# A nanobody against a ferredoxin subunit, change by change

The target is the non-heme iron oxygenase ferredoxin subunit from Candidatus Aenigmatarchaeota archaeon.

Target sequence: MEVKIGKLSDFTEGKMQKVIVNGKDLLVVNIGGTIYSIDDLCTHEECSLADGFIRGEVVTCPCHLAQFNVKTGKKVANPATGVNIADESSFKVKVENNEVFVEV

Starting nanobody, numbered sequentially from its first residue: QVQLVESGGGSVQAGGSLRLSCAASGNIVRPITMGWFRQGPGKEREGVASIRSSSGSTYYTDSVKGRFTISQDNAKNTIYLQMNSLKPEDTAMYFCAGLFTIRTSSGSLERALYWGRGTQVTVSS

Structure prediction before any mutation:
């Protein structure tokens, strides 16, 4: 199901945003003009990744410093607790006529 | 800009103790989460312990529970790792990492992640 989440201009390059779509929290980020989205809830203890830090394509969870690639959802680093965690789900993003849609 | 400096590493015999410190300095408004990671010879870096700065809540990897204690002194932006009953498998480079709210030169608040350069811990049998 495709859901409009905003205009392309709403998503500033290098900035993370949390967007709620049908009750699902999504992390949305603009990298180099391309919009990516993964689940916003850290797979460790469901902290919001949007409250963390992003550098390049890697987001760091604020709670225990787990890291994920925002393009793919793949885990980059387990949290500081040493717990082995799962990848995040990633979602397809489409931009049409300067409007941004996510497929959930 | 924030700098994290680890200290307290060294060599010790199995069963001994060491205390690591990590002092953060720079344009810090407040720490959010700080923690210790380690990387042993030929191994991937792994989490050891973390502390949520506001609540003081602590978390440990299973292999160090009951032996290691993380603590904080928020007035000094410093965390510690007390390592007791050390084992040869604890031998590693220990890194401090922290996520901070910082004040930029424009006066804005931002979050940023910083890493220390590490301190070596060597435990001989």
């Amino acid at each position: 199901m495709e859901v409009k989440i905003g205009k392309l201009s709403d998503f500033t390059e290098g900035k993370m945003q949390k967007v709620i779509v049908n009750g699902k929290d999504l992390l949305v980020v603009n990298i180099g003009g391309t919009i990516y989205s993964i689940d916003d809830l850290c797979t460790h203890e469901e902290c919001s990744l949007a409250d963390g830090f992003i550098r390049g394509e890697v987001v760091t969870c604020p709670c225990h410093l787990a890291q994920f690639n925002v393009k793919t959802g793949k885990k980059v680093a387990n949290p500081a607790t040493g717990v082995n965690i799962a990848d995040e789900s990633s979602f397809k993003v489409k931009v049409e006529n300067n409007e941004v849609f996510v497929e959930v | 800009q924030v700098q994290l400096v680890e200290s307290g590493g060294g060599s010790v015999q199995a069963g001994g103790s060491l205390r690591l410190s990590c002092a953060a300095s720079g344009n810090i408004v407040r720490p959010i989460t700080m923690g210790w990671f380690r990387q042993g010879p030929g191994k991937e870096r792994e989490g050891v312990a973390s502390i949520r700065s506001s609540s003081g809540s602590t978390y440990y990897t299973d292999s160090v529970k009951g032996r290691f204690t993380i603590s904080q002194d928020n007035a000094k932006n410093t965390i510690y790792l007390q390592m007791n009953s050390l084992k040869p498998e604890d031998t590693a480079m220990y890194f401090c990492a922290g996520l901070f709210t910082i004040r930029t030169s424009s006066g804005s608040l931002e979050r940023a992640l910083y890493w220390g350069r590490g301190t070596q811990v060597t435990v001989s049998s």

Every structure and every binding outcome described here was computed; none was measured.

## 1. Ser50Ala + Arg111Lys

The first design changed Ser50, in the second binding loop (CDR2), and Arg111, in the third (CDR3). The starting nanobody had no reliably modelled pose, so the old contacts were unknown. The pair of changes was predicted to make the binder bind the target better, and it became the template. Ala50 lightly touched the target's His64 and Ala80. Lys111 hydrogen-bonded to the backbone of Asp51 and lay against Asp51 and Gly52. Positive charge probably suits acidic Asp51, but arginine carries it too, so the gain remains unexplained.

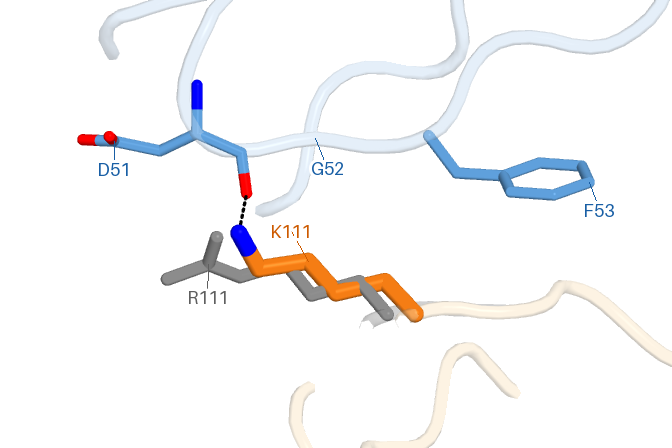
Arg111Lys near the target's Asp51, Gly52 and Phe53, with the old side chain gray, the new one orange and the target's residues blue. These views use one predicted model apiece and draw its polar contacts as dashes; only those that persist from model to model count as bonds in the text.

## 2. Tyr114Asp

Tyr114, late in CDR3, had no lasting contact with the target in the template. Change: Tyr114Asp. Predicted effect on the binder's hold on the target: about the same, neither tighter nor looser. Asp114 found no lasting contact either, which fits the flat result. The template stayed as it was.

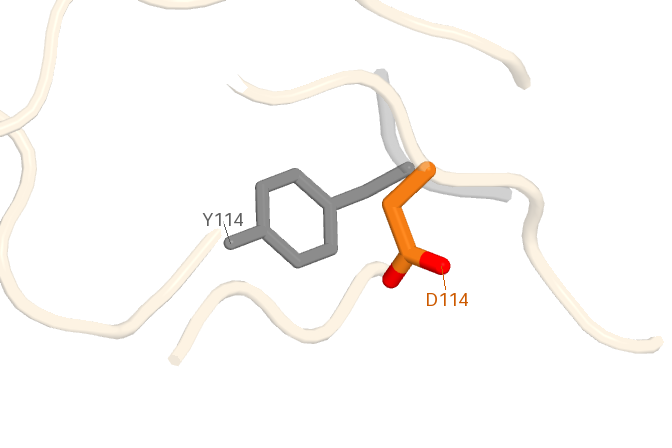
Tyr114Asp, with no target residue close enough to be drawn.

## 3. Thr33Met + Leu113Ile

Thr33, in the first binding loop (CDR1), hydrogen-bonded to the backbone of the target's Pro62 and Cys63 and packed against Cys63 and Leu65. Leu113, in CDR3, covered Phe53 and Thr60. With both changes engineered in, the target was predicted to find the binder a far looser partner, and the template was kept. No dependable pose emerged, so the new contacts can't be read. Methionine's longer side chain may have fitted poorly where threonine had sat, but the two changes can't be separated.

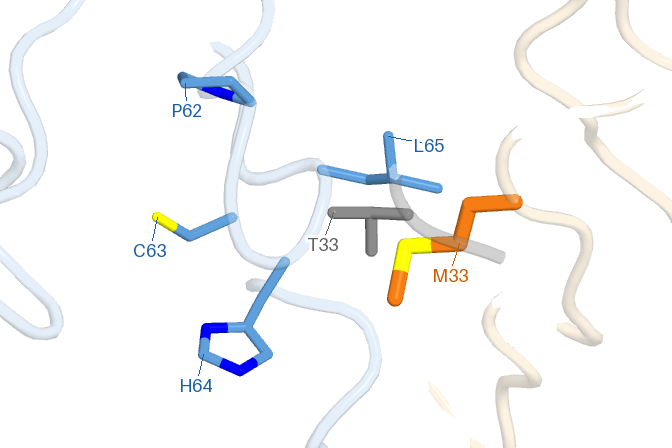
Thr33Met near the target's Pro62, Cys63, His64 and Leu65.

## 4. Ala50His + Leu99Phe

In the template, Ala50 only grazed the target's His64 and Ala80, while Leu99, in CDR3, packed against Phe53 and Pro62. The two changes together were predicted to make the binder bind the target far worse, so the template stood. The model could not place this design with confidence. Both new side chains are bulkier, and the added size may have crowded the interface; which one mattered more is unknown.

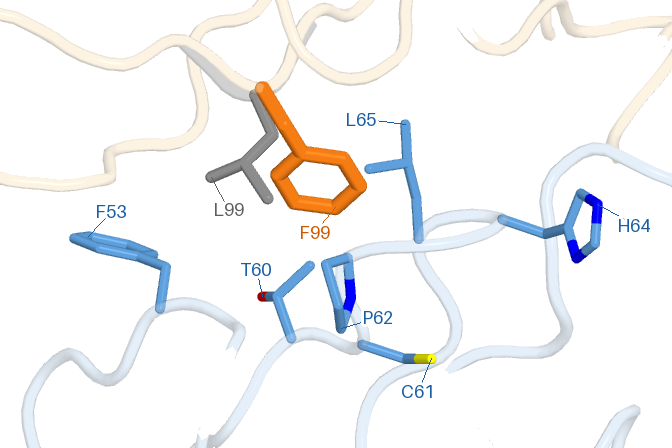
Leu99Phe laid onto the earlier design's pose, near the target's Phe53, Pro62 and Leu65.

## 5. Ala97Pro

Ala97, early in CDR3, made slight contact with the target's Leu65. Change: Ala97Pro. Predicted effect on the binder's hold: about the same. Pro97 packed more fully on Leu65, but contacts were lost elsewhere: Thr33 with Cys63, Phe37 with Leu65 and Lys111 with Gly52. The local gain and these losses may have roughly cancelled. The template did not change.

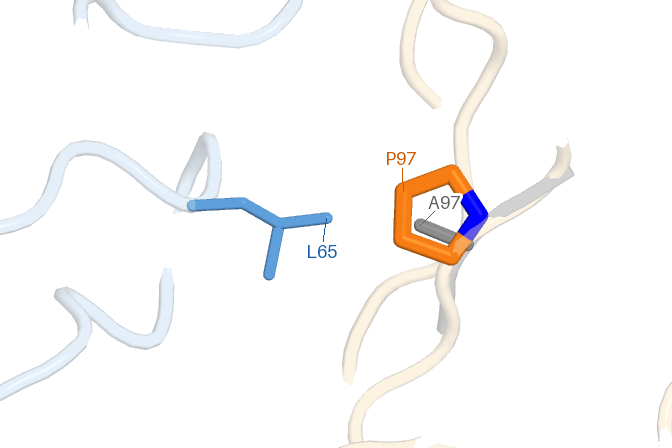
Ala97Pro beside the target's Leu65.

## 6. Tyr59His

Tyr59, in CDR2, packed against the target's His64 and Thr81. With Tyr59His engineered in, the target was predicted to find the binder a tighter partner, and this design became the new template. His59 kept both packing contacts and added a hydrogen bond to His64. Histidine's polar ring probably suits this spot because it can pair with His64 while still covering it.

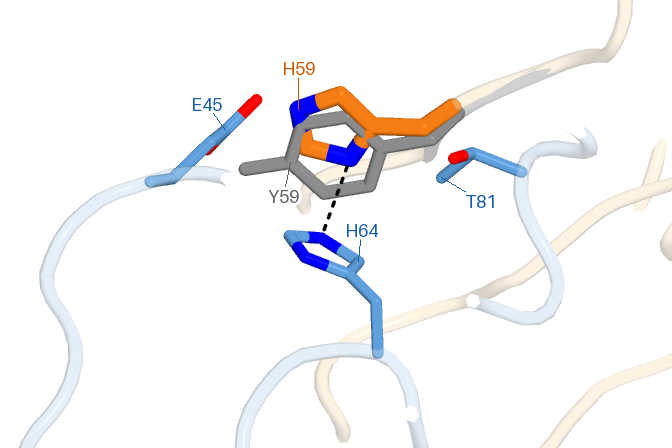
Tyr59His near the target's Glu45, His64 and Thr81.

## 7. Leu113Gly

Leu113 packed against the target's Phe53, Thr60 and Leu65. Changing it to glycine, with nothing else altered, was predicted to make the binder bind the target far worse. The template was retained. No trustworthy pose came back. Glycine has no side chain to cover those residues, so the loss of nonpolar packing is a likely reason.

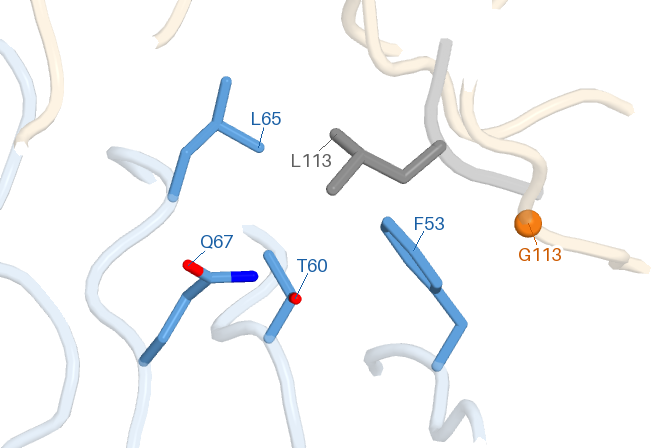
Leu113Gly near the target's Phe53, Thr60, Leu65 and Gln67.

## 8. Thr33Ala + Arg52Lys + Leu99Ala

This design altered all three binding loops. Thr33 hydrogen-bonded to the backbone of the target's Pro62 and Cys63 and packed on Cys63 and Leu65; Arg52, in CDR2, packed on Cys63 and His64; Leu99 covered Phe53 and Pro62. Change: all three at once. Predicted effect on the binder's hold: far looser. The template remained, and the new pose was too uncertain to interpret. The shorter side chains may have left part of the target uncovered, but no single change can be blamed.

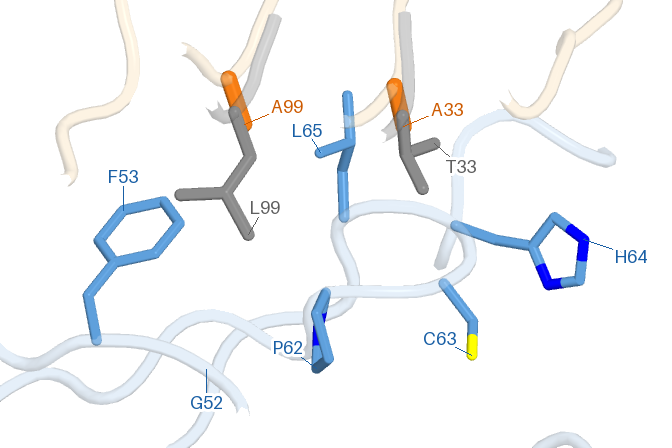
Thr33Ala and Leu99Ala near the target's Phe53, Pro62, Cys63 and Leu65.

## 9. Tyr114Asp

The change from the second design returned, now on a template carrying His59. Tyr114 still had no lasting contact with the target. With Tyr114Asp engineered in, the target was predicted to find the binder much the same partner as before. Asp114 also stayed free of lasting contacts, so again there was little to shift the result. The template was unchanged.

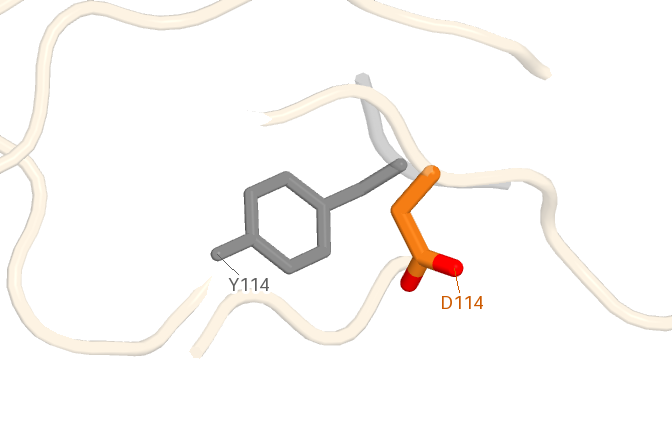
Tyr114Asp on the later template, with no target residue close enough to be drawn.

## 10. Thr33Lys + Ala97Leu + Leu113Phe

Thr33 held the backbone of the target's Pro62 and Cys63 and packed on Cys63 and Leu65. Ala97 touched Leu65 lightly, and Leu113 packed on Phe53, Thr60 and Leu65. Together the three changes were predicted to make the binder bind the target far worse, and the template was kept. The interface could not be modelled reliably. Lysine's charge may have been unwelcome beside nonpolar Leu65, though the other two changes could equally have contributed.

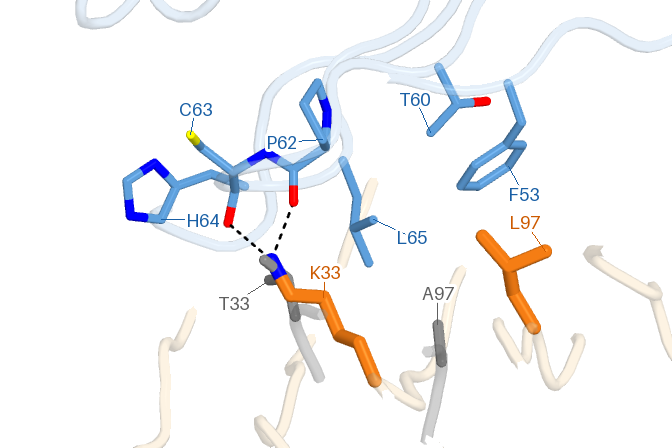
Thr33Lys and Ala97Leu near the target's Phe53, Pro62, Cys63 and Leu65.

## 11. Ala112Tyr

Ala112, in CDR3, made only a light contact with the target's Phe53. Change: Ala112Tyr. Predicted effect on the binder's hold: far looser. The template held its place, and no firm pose was available for the new design. As this was the only change, the result points to position 112 itself: there may be no room for a side chain as large as tyrosine.

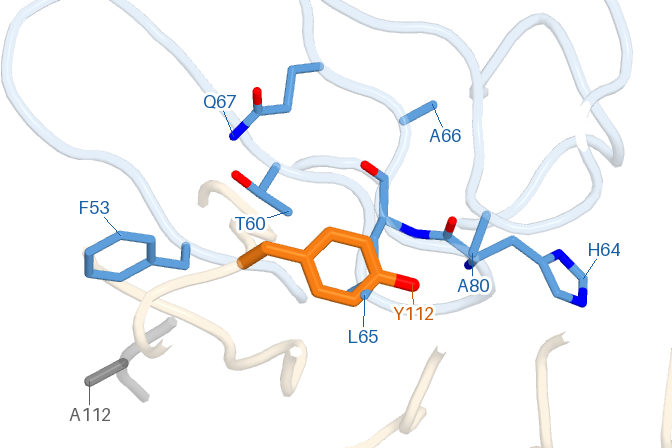
Ala112Tyr laid onto the earlier design's pose, near the target's Phe53, Leu65 and Gln67.

## 12. Ala50Met + Arg52Lys + Ala112Ser

Ala50 lightly touched the target's His64, Ala80 and Thr81; Arg52 packed on Cys63 and His64; Ala112 brushed Phe53. With all three changes engineered in, the target was predicted to find the binder a far looser partner. The template stayed. Without a confident pose, the cause is hard to trace. Methionine's bulk at position 50 is one possible reason, but the shared result isolates nothing.

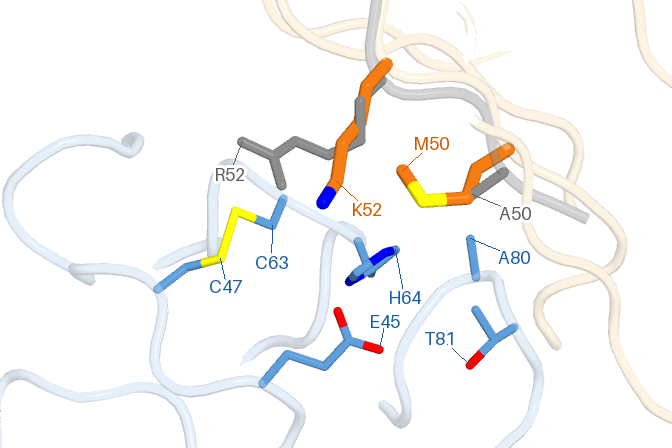
Ala50Met and Arg52Lys near the target's Cys63, His64, Ala80 and Thr81.

## 13. Lys111Arg + Leu113Gly + Tyr114Asp

Lys111 hydrogen-bonded to the backbone of the target's Asp51 and packed on it, Leu113 covered Phe53, Thr60 and Leu65, and Tyr114 had no lasting contact. The three changes together were predicted to make the binder bind the target better, giving a new template.

The binder settled into a shifted pose. Arg111 kept the bond to Asp51's backbone, Gly113 just reached Phe53, and Asp114 formed a salt bridge with Arg55. Arg45, in the framework, gained a hydrogen bond to Gln67 and packing on Val76 and Ala77. Thr33 lost its contacts with Cys63, and Phe37 its packing on Leu65. The opposite charges of Asp114 and Arg55 may have helped, but the credit belongs to the combination.

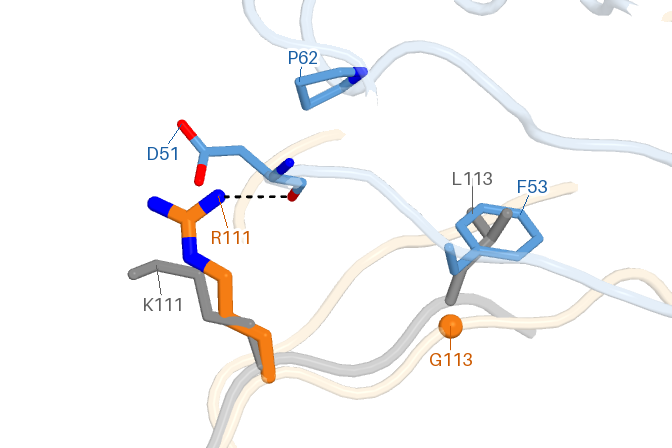
Lys111Arg and Leu113Gly near the target's Asp51, Phe53 and Pro62, with the old binder laid onto the new pose.

## 14. Thr33Val + His59Thr

Thr33 now hydrogen-bonded to the backbone of the target's Pro62 and packed on Leu65. His59 hydrogen-bonded to His64 and packed on His64 and Thr81. Change: both residues. Predicted effect on the binder's hold: tighter. This became the template. Val33 kept only the packing on Leu65, while Thr59 kept its packing and hydrogen-bonded to the backbone of Ala80. A backbone pairing between Thr61 and Ala80 was lost. Valine, nonpolar and close to threonine in size, plausibly suits Leu65, but the two changes share the credit.

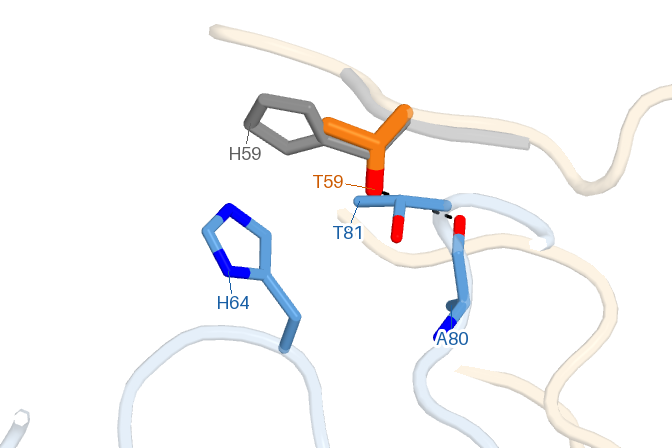
His59Thr near the target's His64, Ala80 and Thr81.

## 15. Arg52Ala + Gly113Asn

Arg52 hydrogen-bonded to the backbone of the target's Pro62, and Gly113 lightly touched Phe53. With both changes engineered in, the target was predicted to find the binder a far looser partner, so the template was retained. The pose was not dependable. Alanine cannot replace arginine's side-chain hydrogen bond, a likely cost, though asparagine at 113 may have added its own.

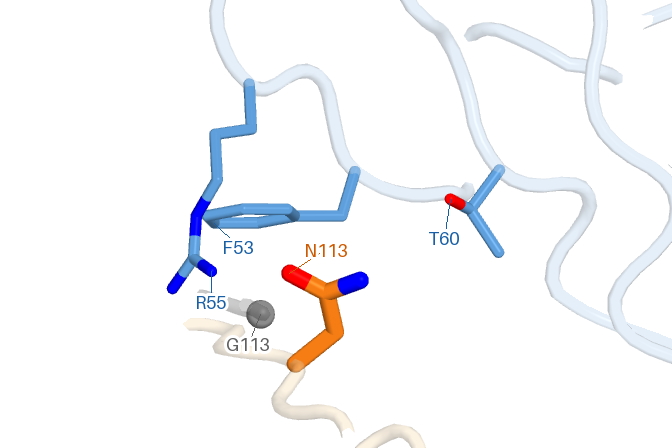
Gly113Asn near the target's Phe53, Arg55 and Thr60.

## 16. Ala97Pro

This change, seen earlier on another template, was made again in the shifted pose, where Ala97 lightly touched the target's Phe53 and Leu65. Here it was predicted to make the binder bind the target better, and it joined the template. Pro97 made the same light contacts as alanine, so they don't explain the gain. The backbone pairing between Thr61 and the target's Ala80 reappeared, which may have contributed.

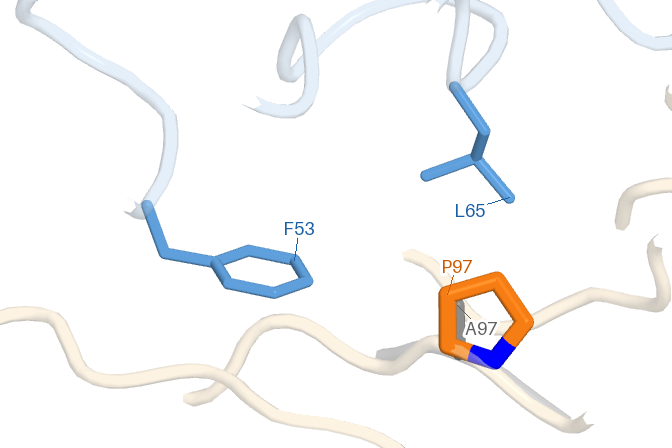
Ala97Pro near the target's Phe53 and Leu65.

## 17. Arg111Asn + Gly113Ile

Arg111 hydrogen-bonded to the backbone of the target's Asp51 and packed on it; Gly113 lightly touched Phe53. Change: both residues. Predicted effect on the binder's hold: far looser. The template stayed.

The pose shifted. Asn111 bonded to the backbone of Asp51 and Gly52 and packed on Phe53, while Ile113 covered Phe53 and Thr60. Ile32 and Val33 also gained packing around Pro62 and Cys63. Phe37 lost Gln67, and Arg45 lost Gln67 and Val76. Local contacts grew, so they don't explain the fall; losing positive charge beside acidic Asp51 is one possible cost.

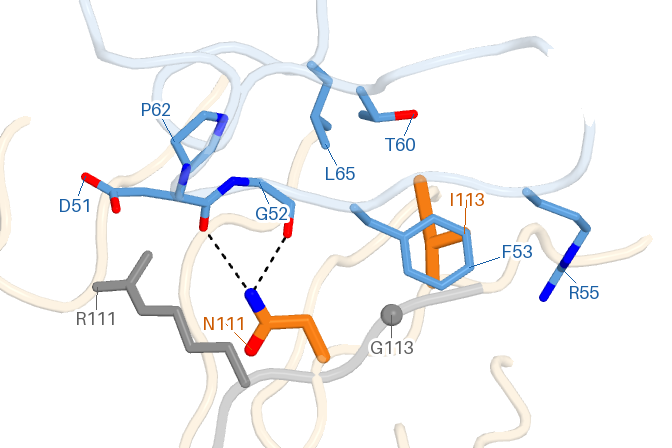
Arg111Asn and Gly113Ile near the target's Asp51, Phe53, Thr60 and Leu65.

## 18. Gly113Phe + Asp114Tyr

Gly113 lightly touched the target's Phe53, and Asp114 held a salt bridge with Arg55. With both changes engineered in, the target was predicted to find the binder a far looser partner. The template was kept.

Phe113 packed on Phe53, Thr60 and Leu65, but Tyr114 had no lasting contact. In the shifted pose, Phe37 and Val48 gained contacts with Ala80, and Arg52 with Cys63, while Phe37 lost Gln67 and Arg45 lost Gln67 and Val76. Losing the charge pairing with Arg55 may have outweighed the added packing.

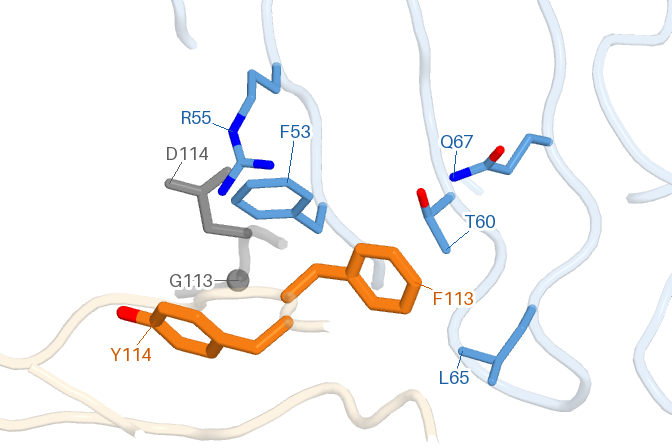
Gly113Phe and Asp114Tyr near the target's Phe53, Arg55, Thr60 and Leu65.

## 19. Pro97Arg + Gly98Asn

Pro97 lightly touched the target's Phe53 and Leu65, and neighbouring Gly98 touched Phe53. The two changes were predicted to make the binder bind the target far worse, leaving the template in place. No reliable pose was found. Larger, polar side chains may be poorly suited to nonpolar Phe53 and Leu65, but the changes were not tested apart.

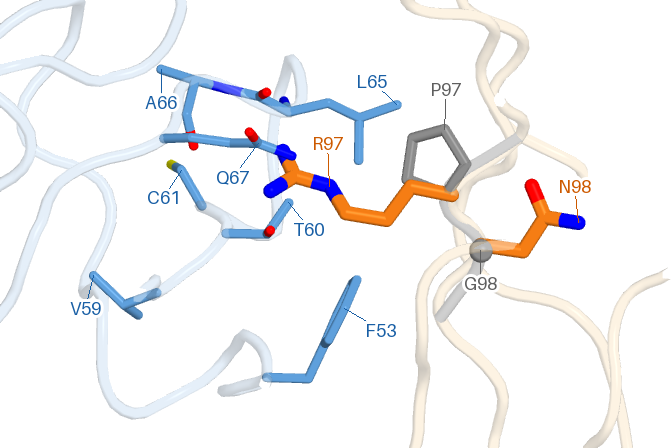
Pro97Arg and Gly98Asn laid onto the earlier design's pose, near the target's Phe53, Leu65 and Gln67.

## The overall best

The best design was the template set by the second Ala97Pro. It differs from the start by Thr33Val, Ser50Ala, Tyr59Thr, Ala97Pro, Leu113Gly and Tyr114Asp; position 111 returned to arginine. Its predicted binding was far better than the start's.

Final sequence: QVQLVESGGGSVQAGGSLRLSCAASGNIVRPIVMGWFRQGPGKEREGVAAIRSSSGSTTYTDSVKGRFTISQDNAKNTIYLQMNSLKPEDTAMYFCPGLFTIRTSSGSLERAGDWGRGTQVTVSS

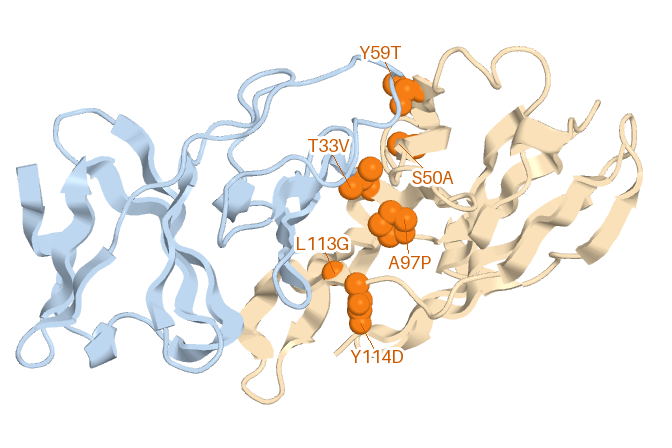
The whole final complex, with the target pale blue, the binder pale orange and the side chains that differ from the start shown as orange spheres.

## What this target wants from a binder

The predictions favor nonpolar cover over the target's Phe53, Pro62 and Leu65. In the final model, Leu99 and Trp115 supply much of it, and Val33 packs on Leu65. Position 33 did well with threonine or valine; methionine, alanine and lysine appeared only in losing combinations.

Charge and polarity matter around this patch. A positive residue at 111 suits Asp51, aspartate at 114 can pair with Arg55 once the pose allows it, and Arg45 reaches Gln67. Arg52 is best kept: each replacement accompanied a large predicted loss, though never alone. At 59, histidine improved on tyrosine by itself, and threonine then did well alongside Val33. Backbone pairing of Gly47, Tyr60 and Thr61 with the target's Asn78 and Ala80 completes the edge.

Small residues are favored at 50 and 112. Tyrosine at 112 failed alone in the predictions; the evidence against bulk at 50 is shared with other changes. Proline at 97 was neutral in one pose and helpful in another.

Position 113 carries the broadest lesson. Glycine alone was predicted to be far worse in the early pose, yet it belonged to the combination that shifted the pose and improved predicted binding. Larger residues there later fell short, always with a second change. The predictions favor judging a change in its current pose, and avoiding added bulk or lost charge even when it brings more contacts.